The target is an FCD domain-containing protein from Gammaproteobacteria, and the sequence used here may be just one domain of it. The site is a mostly helical surface with an adjoining loop, and the binder is a nanobody.

Target sequence: GEVAFAAVRVDELLLARANMEAMLVSLAIARGGDEWEADVLAKAHLLSKLEACDASEKMLDEWDLRHQAFHTAIVAGCGSYYLLQMRERLFDLAARYRFIWLRRT

Starting nanobody: QVQLVESGGGSVQAGGSLRLSCAASGRTFGIIAVAWFRQAPGKERENVAVIVIEPGLTYYAESVKGRFTISRDNAKNTVYLQMNSLKPEDTAVYYCAASLDGYSKVRRPESYDYWGQGTQVTVSS

Folding the sequences together gives this model.
Amino acid sequence: GEVAFAAVRVDELLLARANMEAMLVSLAIARGGDEWEADVLAKAHLLSKLEACDASEKMLDEWDLRHQAFHTAIVAGCGSYYLLQMRERLFDLAARYRFIWLRRT
Amino acid sequence: QVQLVESGGGSVQAGGSLRLSCAASGRTFGIIAVAWFRQAPGKERENVAVIVIEPGLTYYAESVKGRFTISRDNAKNTVYLQMNSLKPEDTAVYYCAASLDGYSKVRRPESYDYWGQGTQVTVSS
């Protein structure tokens, strides 16, 4: 029914999202310069300073922010405004389908 | 790509223990975080515990702190939830979930791309 149809579409959407992310990373590596690389390394460094432990809610929120900043910095080097917009769309759609699926189950 | 299979659920008396397992298969190398969620009848799905694979951060909901432990066996691609001192309010279907992207908050269910089928845990008085 509707739930099975939505689950199939989510799987296809996740595949598209993964392929887009891989392409953006490849473009960033090919097109990124020294300033891009320095930014990525700075974000990676900040993320790496969070160590294994039982995390408070605040510490886990900080991990989320640094992790997101790191991934954003990587794909920012791809040099394509339109591809970045398409990436955003795919992430938004995936989140919307997950909300719908979770509420119906 | 990823399939998650929960096991270890069942019925137990209050004060007892259970260990849930979440076995991951498929393209598992990209998993960023694994979490356990639970859903009791008529309630919304709630986070129980999270493990962030790198660097190994763990998080627990207040209602289970000190009683539940999340852990990971890298060699078996398996995450465990050890549940001790179980209470009737722990009765729920328990779900394992995996996140493969770095974009969303790992305590929120919408951040999880792949989900297991769920395993029932029933704690009787």

Numbering runs straight along each chain, with no antibody scheme. All structures and binding effects here are computed predictions rather than measurements.

The first step changes the binder's tyrosine 59 to lysine in CDR2, where the ring lies against the target's Ser56, Glu57 and Leu60. With lysine installed, the nanobody is predicted to be an inferior binder, so tyrosine stays. Lysine keeps those neighbours and forms a salt bridge with Glu57, but the binder's Arg107 loses its bridge to the target's Asp61. The new charge probably doesn't repay the loss of a broad ring.

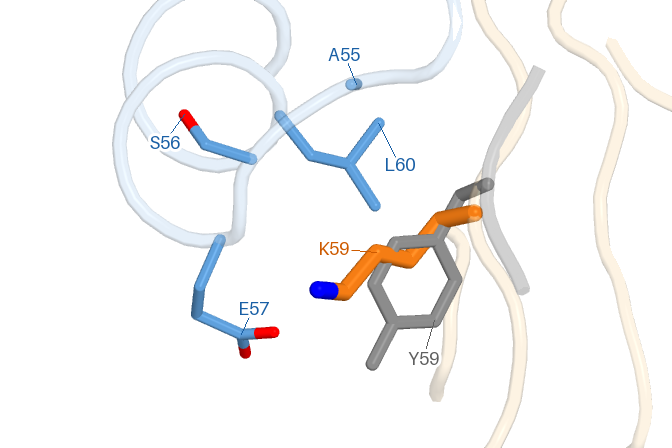
Tyrosine 59 to lysine near Ser56, Glu57 and Leu60, with the old side chain gray, the new one orange and the target blue. Here and below, any dashes link polar atoms that lie close in one sampled model; the text goes by what most predictions agree on, which may be fewer bonds.

Next come phenylalanine 29 to serine in CDR1 and glycine 102 to aspartate in CDR3. Phe29 has no steady contact, while Gly102 hydrogen-bonds through its backbone to the target's His67. With both substitutions, the modelled complex seems more tightly bound, and this becomes the working design. Ser29 stays out of contact. Asp102 keeps the backbone bond, meets the target's His71 and Phe91, and pairs with Arg87. That makes it the likelier contributor despite the target's like-charged Glu21 nearby, though this step cannot separate the two.

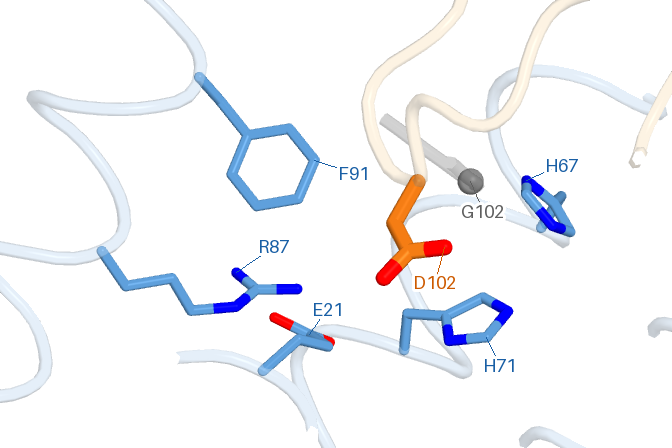
Glycine 102 to aspartate among the target's Glu21, His67, His71, Arg87 and Phe91.

The following step combines isoleucine 32 to tryptophan with lysine 105 to glycine. Ile32, in CDR1, rests on the target's Trp63 and His67, and Lys105, in CDR3, grazes Asp64. What the pair does, basically, is sharply reduce predicted binding, and it is dropped. The model cannot place this variant reliably. Tryptophan may be too bulky here, or glycine may loosen CDR3.

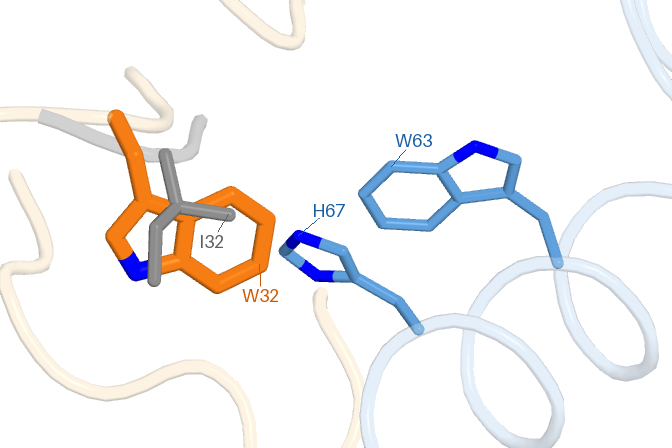
Isoleucine 32 to tryptophan beside the target's Trp63 and His67.

Then we have threonine 58 to arginine with aspartate 101 to asparagine. Thr58 pairs backbone to backbone with Cys53 and Ala55 in the target's loop, while Asp101 touches the target's Phe91 and bridges to Arg98. With these installed, the nanobody is expected to be a superior binder, and both carry forward. Arg58 preserves the backbone pairing and adds a salt bridge to the target's Asp54. Asn101 gives up its charge and sits against Arg17 and Phe91. Either could account for the gain.

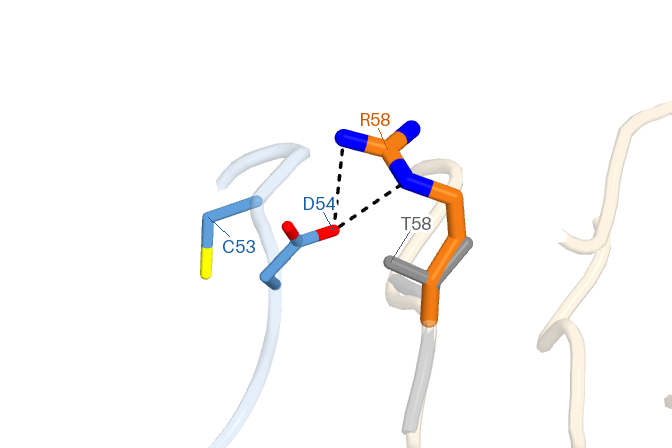
Threonine 58 to arginine by the target's Cys53 and Asp54.

Valine 52 to leucine comes with aspartate 113 to alanine. Val52, in CDR2, contacts the target's Trp63. Asp113, in CDR3, touches Leu14, forms a salt bridge with Arg17 and makes a backbone hydrogen bond to Arg98. The predicted complex seems much more loosely bound, so neither is kept. Leucine additionally reaches the target's Leu60, but alanine only brushes Arg98, and the binder's Arg45 loses its contacts too. Removing an acid from beside two arginines is a plausible cause, although leucine may share the blame.

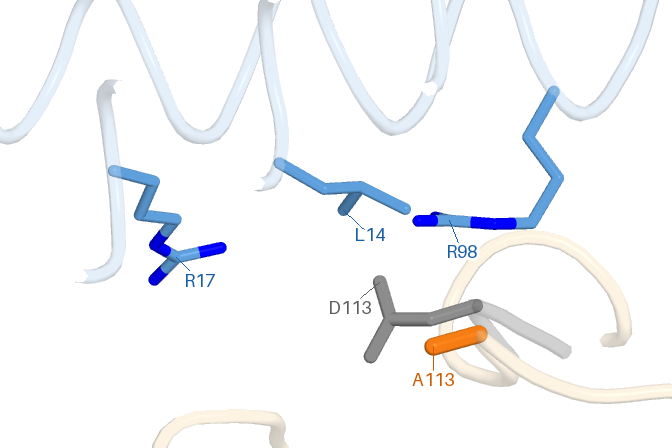
Aspartate 113 to alanine near the target's Leu14, Arg17 and Arg98.

Serine 111 to tyrosine alters a CDR3 residue with no steady target contact. What this substitution does is boost predicted binding, and it joins the working design. The ring settles on the target's Ala95, presumably covering surface that serine was too short to reach. Elsewhere, the binder's Glu44 gains a salt bridge to the target's Arg103 and its Ser104 a hydrogen bond to Asp64, while some packing on Phe91 and Leu14 goes.

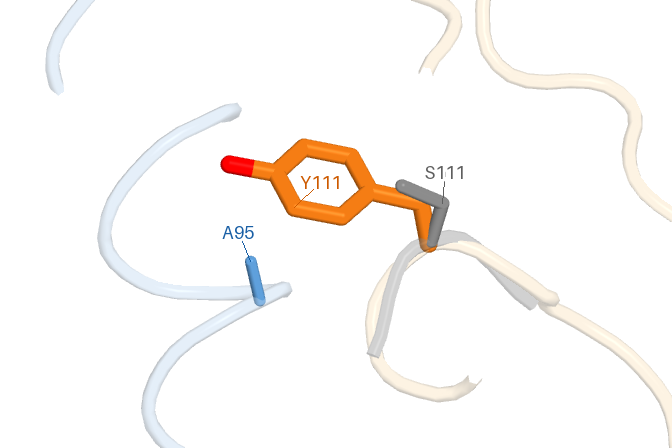
Serine 111 to tyrosine next to the target's Ala95.

The next step pairs glycine 56 to aspartate with asparagine 101 to aspartate. Gly56 skims the target's Ala52 and Cys53, and Asn101 leans on Arg17. With both installed, the model expects an inferior binder, and they are set aside. Asp101 bridges to Arg17 and Asp56 bonds through its backbone to Cys53, but the binder's Arg58 loses the target's Asp54. An extra acid may be unwelcome near that already acidic loop.

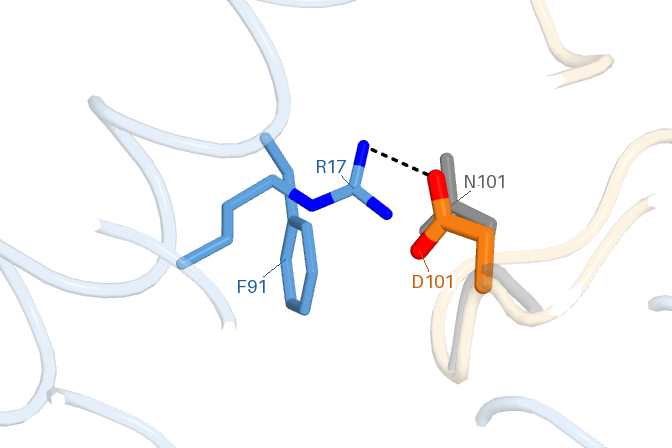
Asparagine 101 to aspartate by the target's Arg17 and Phe91.

Now take aspartate 102 to glycine with tyrosine 103 to proline. Asp102 at this point hydrogen-bonds to the target's His67 and His71 and touches Glu21, while Tyr103 lies on Gln68 and Phe91. The computed complex seems more loosely bound, so the working design stands. Glycine makes only glancing contacts, and proline keeps Phe91 but loses Gln68. The smaller residues probably cover this patch less well.

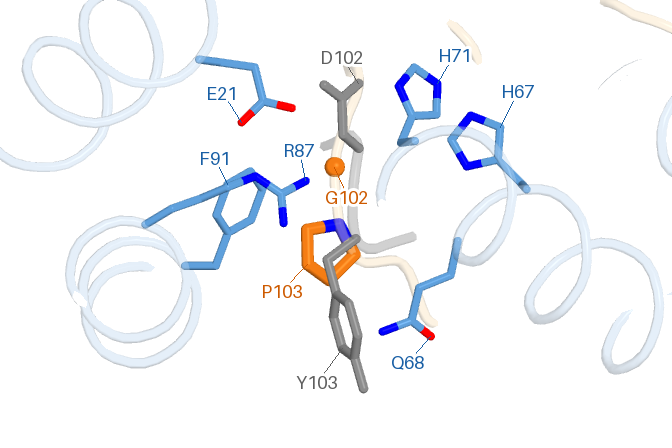
Aspartate 102 to glycine and tyrosine 103 to proline, facing the target's His67, Gln68, His71 and Phe91.

Aspartate 102 to glycine, at that same histidine contact, is also tried with arginine 107 to isoleucine. Arg107 runs along the target's Leu60 and forms salt bridges with Glu57 and Asp61. This combination cuts predicted binding heavily and is discarded. Both new residues hardly reach the target. Weakening two CDR3 contact points at once likely explains the size of the drop.

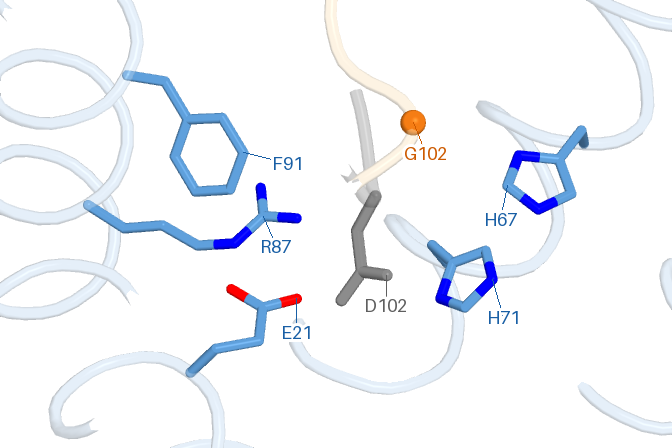
Aspartate 102 to glycine near the target's Glu21, His67 and His71.

Tyrosine 103 to tryptophan swaps the ring lying on the target's Gln68 and Phe91. With tryptophan installed, the nanobody is predicted to be a roughly equivalent binder, and tyrosine is retained. Tryptophan touches the same residues, suggesting that either aromatic suffices.

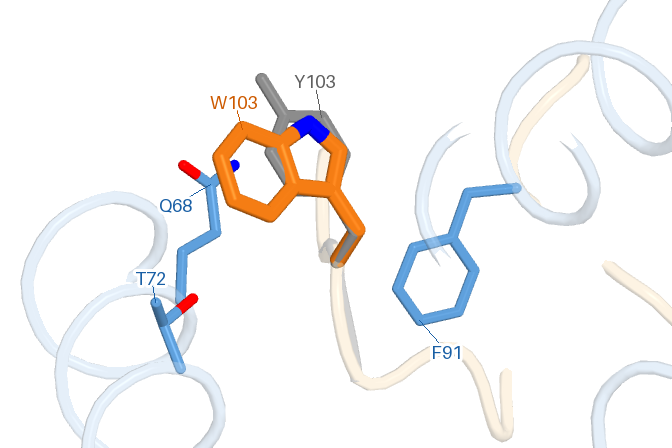
Tyrosine 103 to tryptophan beside the target's Gln68, Thr72 and Phe91.

Valine 52 to proline changes a CDR2 contact with the target's Trp63. With proline, the modelled complex seems more loosely bound, so valine remains. Proline still meets Trp63, and local contacts don't explain the loss. Its constrained backbone may shift the fit, since the binder's Glu44 lets go of the target's Arg103.

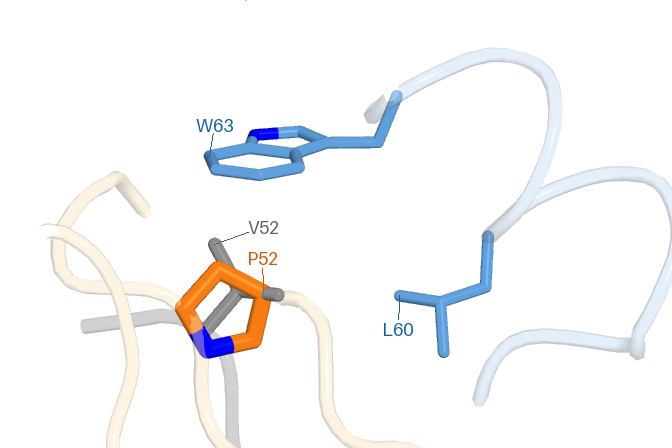
Valine 52 to proline near the target's Leu60 and Trp63.

Another CDR2 step makes glycine 56 to valine and tyrosine 59 to methionine. Gly56 lightly contacts the target's Ala52 and Cys53, and Tyr59 covers Glu57 and Leu60. The predicted effect is a large reduction in binding, and neither carries forward. Methionine keeps tyrosine's partners and valine bonds through its backbone to Ala52, but the binder's Arg58 loses its links to the target's Cys53 and Asp54. The loop pairing may depend on glycine's flexibility, though methionine could also be responsible.

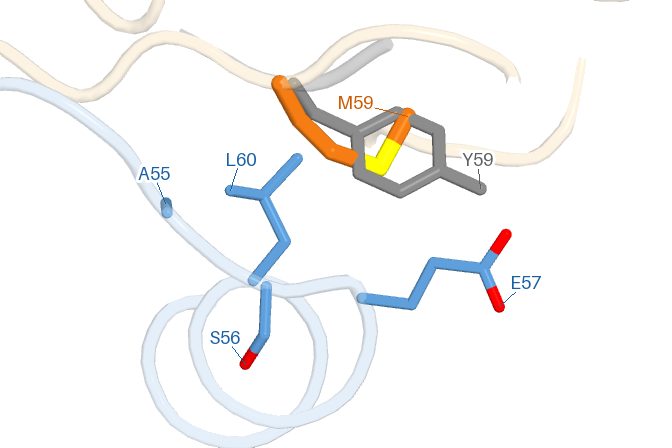
Tyrosine 59 to methionine by the target's Ser56, Glu57 and Leu60.

Arginine 58 to phenylalanine and arginine 107 to glutamine replace the residues bridging to the target's Asp54 and to Glu57 and Asp61, respectively. With these installed, the prediction is an about equivalent binder, and the arginines stay. Those salt bridges vanish, yet Phe58 keeps the backbone pairing, Gln107 still lies along Glu57 and Leu60, and CDR2 gains backbone hydrogen bonds. Shape may matter more than charge here, unless opposing effects cancel.

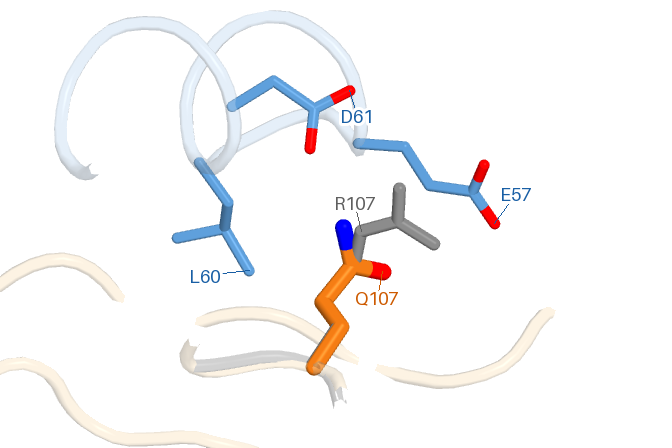
Arginine 107 to glutamine near the target's Glu57, Leu60 and Asp61.

Proline 55 to glutamine is combined with tyrosine 59 to arginine. Pro55 nestles against the target's Leu50, Glu51 and Ala52, while Tyr59 sits on Glu57 and Leu60. The predicted complex seems more loosely bound, and the pair is dropped. Glutamine reaches the target's Leu47 and hydrogen-bonds to Ala52 and Trp63, and arginine bridges to Glu57. As with lysine, that bridge may not replace the ring, and losing proline's rigidity could also cost something.

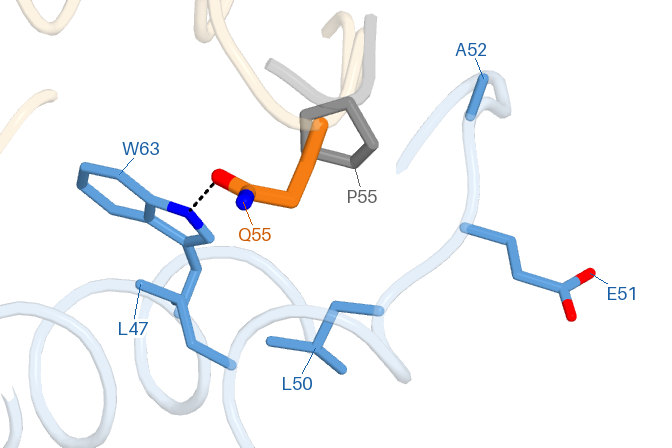
Proline 55 to glutamine among the target's Leu47, Leu50, Glu51, Ala52 and Trp63.

Back in CDR3, glutamate 110 to tyrosine comes with tyrosine 111 to proline. Glu110 lies against the target's Ala95, Arg98 and Phe99, and Tyr111 also touches Ala95. Together the substitutions greatly reduce predicted binding, so both are rejected. No dependable bound arrangement emerges, leaving no contacts to interpret. A bulky ring followed by proline might distort the loop.

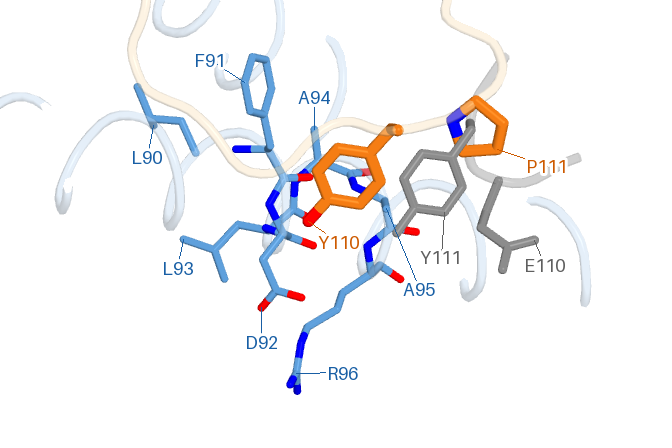
Glutamate 110 to tyrosine and tyrosine 111 to proline, overlaid on the working design's pose by the target's Phe91, Ala94 and Ala95.

Tyrosine 59 to leucine, at the contact with the target's Glu57 and Leu60, is paired with glutamate 110 to aspartate, at the contact with Ala95, Arg98 and Phe99. With these installed, the nanobody is expected to be a far inferior binder, and the working design is unchanged. Leucine keeps both neighbours, while aspartate only skims the target and loses Phe99. Its shorter reach is a likely factor, possibly compounded by losing the ring at 59.

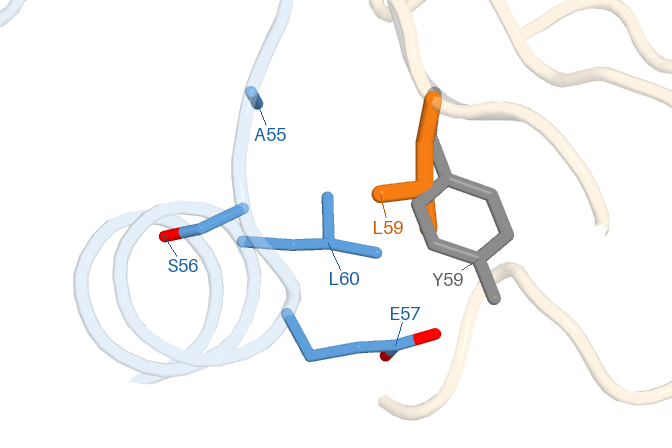
Tyrosine 59 to leucine beside the target's Ser56, Glu57 and Leu60.

The best design overall carries phenylalanine 29 to serine, threonine 58 to arginine, aspartate 101 to asparagine, glycine 102 to aspartate and serine 111 to tyrosine. It is predicted to bind far better than the start, with a confidently modelled interface.

Final sequence: QVQLVESGGGSVQAGGSLRLSCAASGRTSGIIAVAWFRQAPGKERENVAVIVIEPGLRYYAESVKGRFTISRDNAKNTVYLQMNSLKPEDTAVYYCAASLNDYSKVRRPEYYDYWGQGTQVTVSS

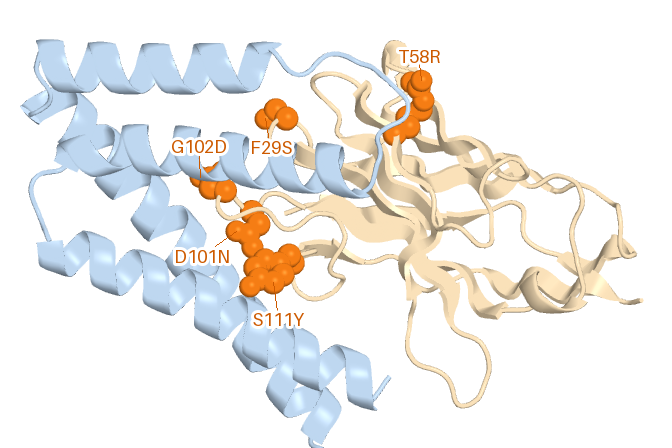
The final complex, with the target pale blue, the binder pale orange and the side chains that differ from the start as orange spheres.

For this target, the predictions favor compact hydrophobic binder residues, Ile32 and Val52, against its Trp63, and backbone pairing from binder position 58 to its Cys53 and Ala55. They favor tyrosines at binder positions 59 and 111, over the target's Leu60 and Ala95 respectively, and tyrosine or tryptophan at 103 against Phe91. Position 107 seems to suit a long polar side chain, which need not be charged.

With less certainty, because these were changed only in pairs, they favor the binder's Asp102 by the target's histidines, Glu110 by Phe99, Asp113 by Arg17 and a neutral Asn101, with Pro55 and Gly56 left intact. Avoid proline at binder position 52, be wary of bulk at 32 or of shortening the CDR3 contact residues, and don't trade the ring at 59 just to gain a salt bridge.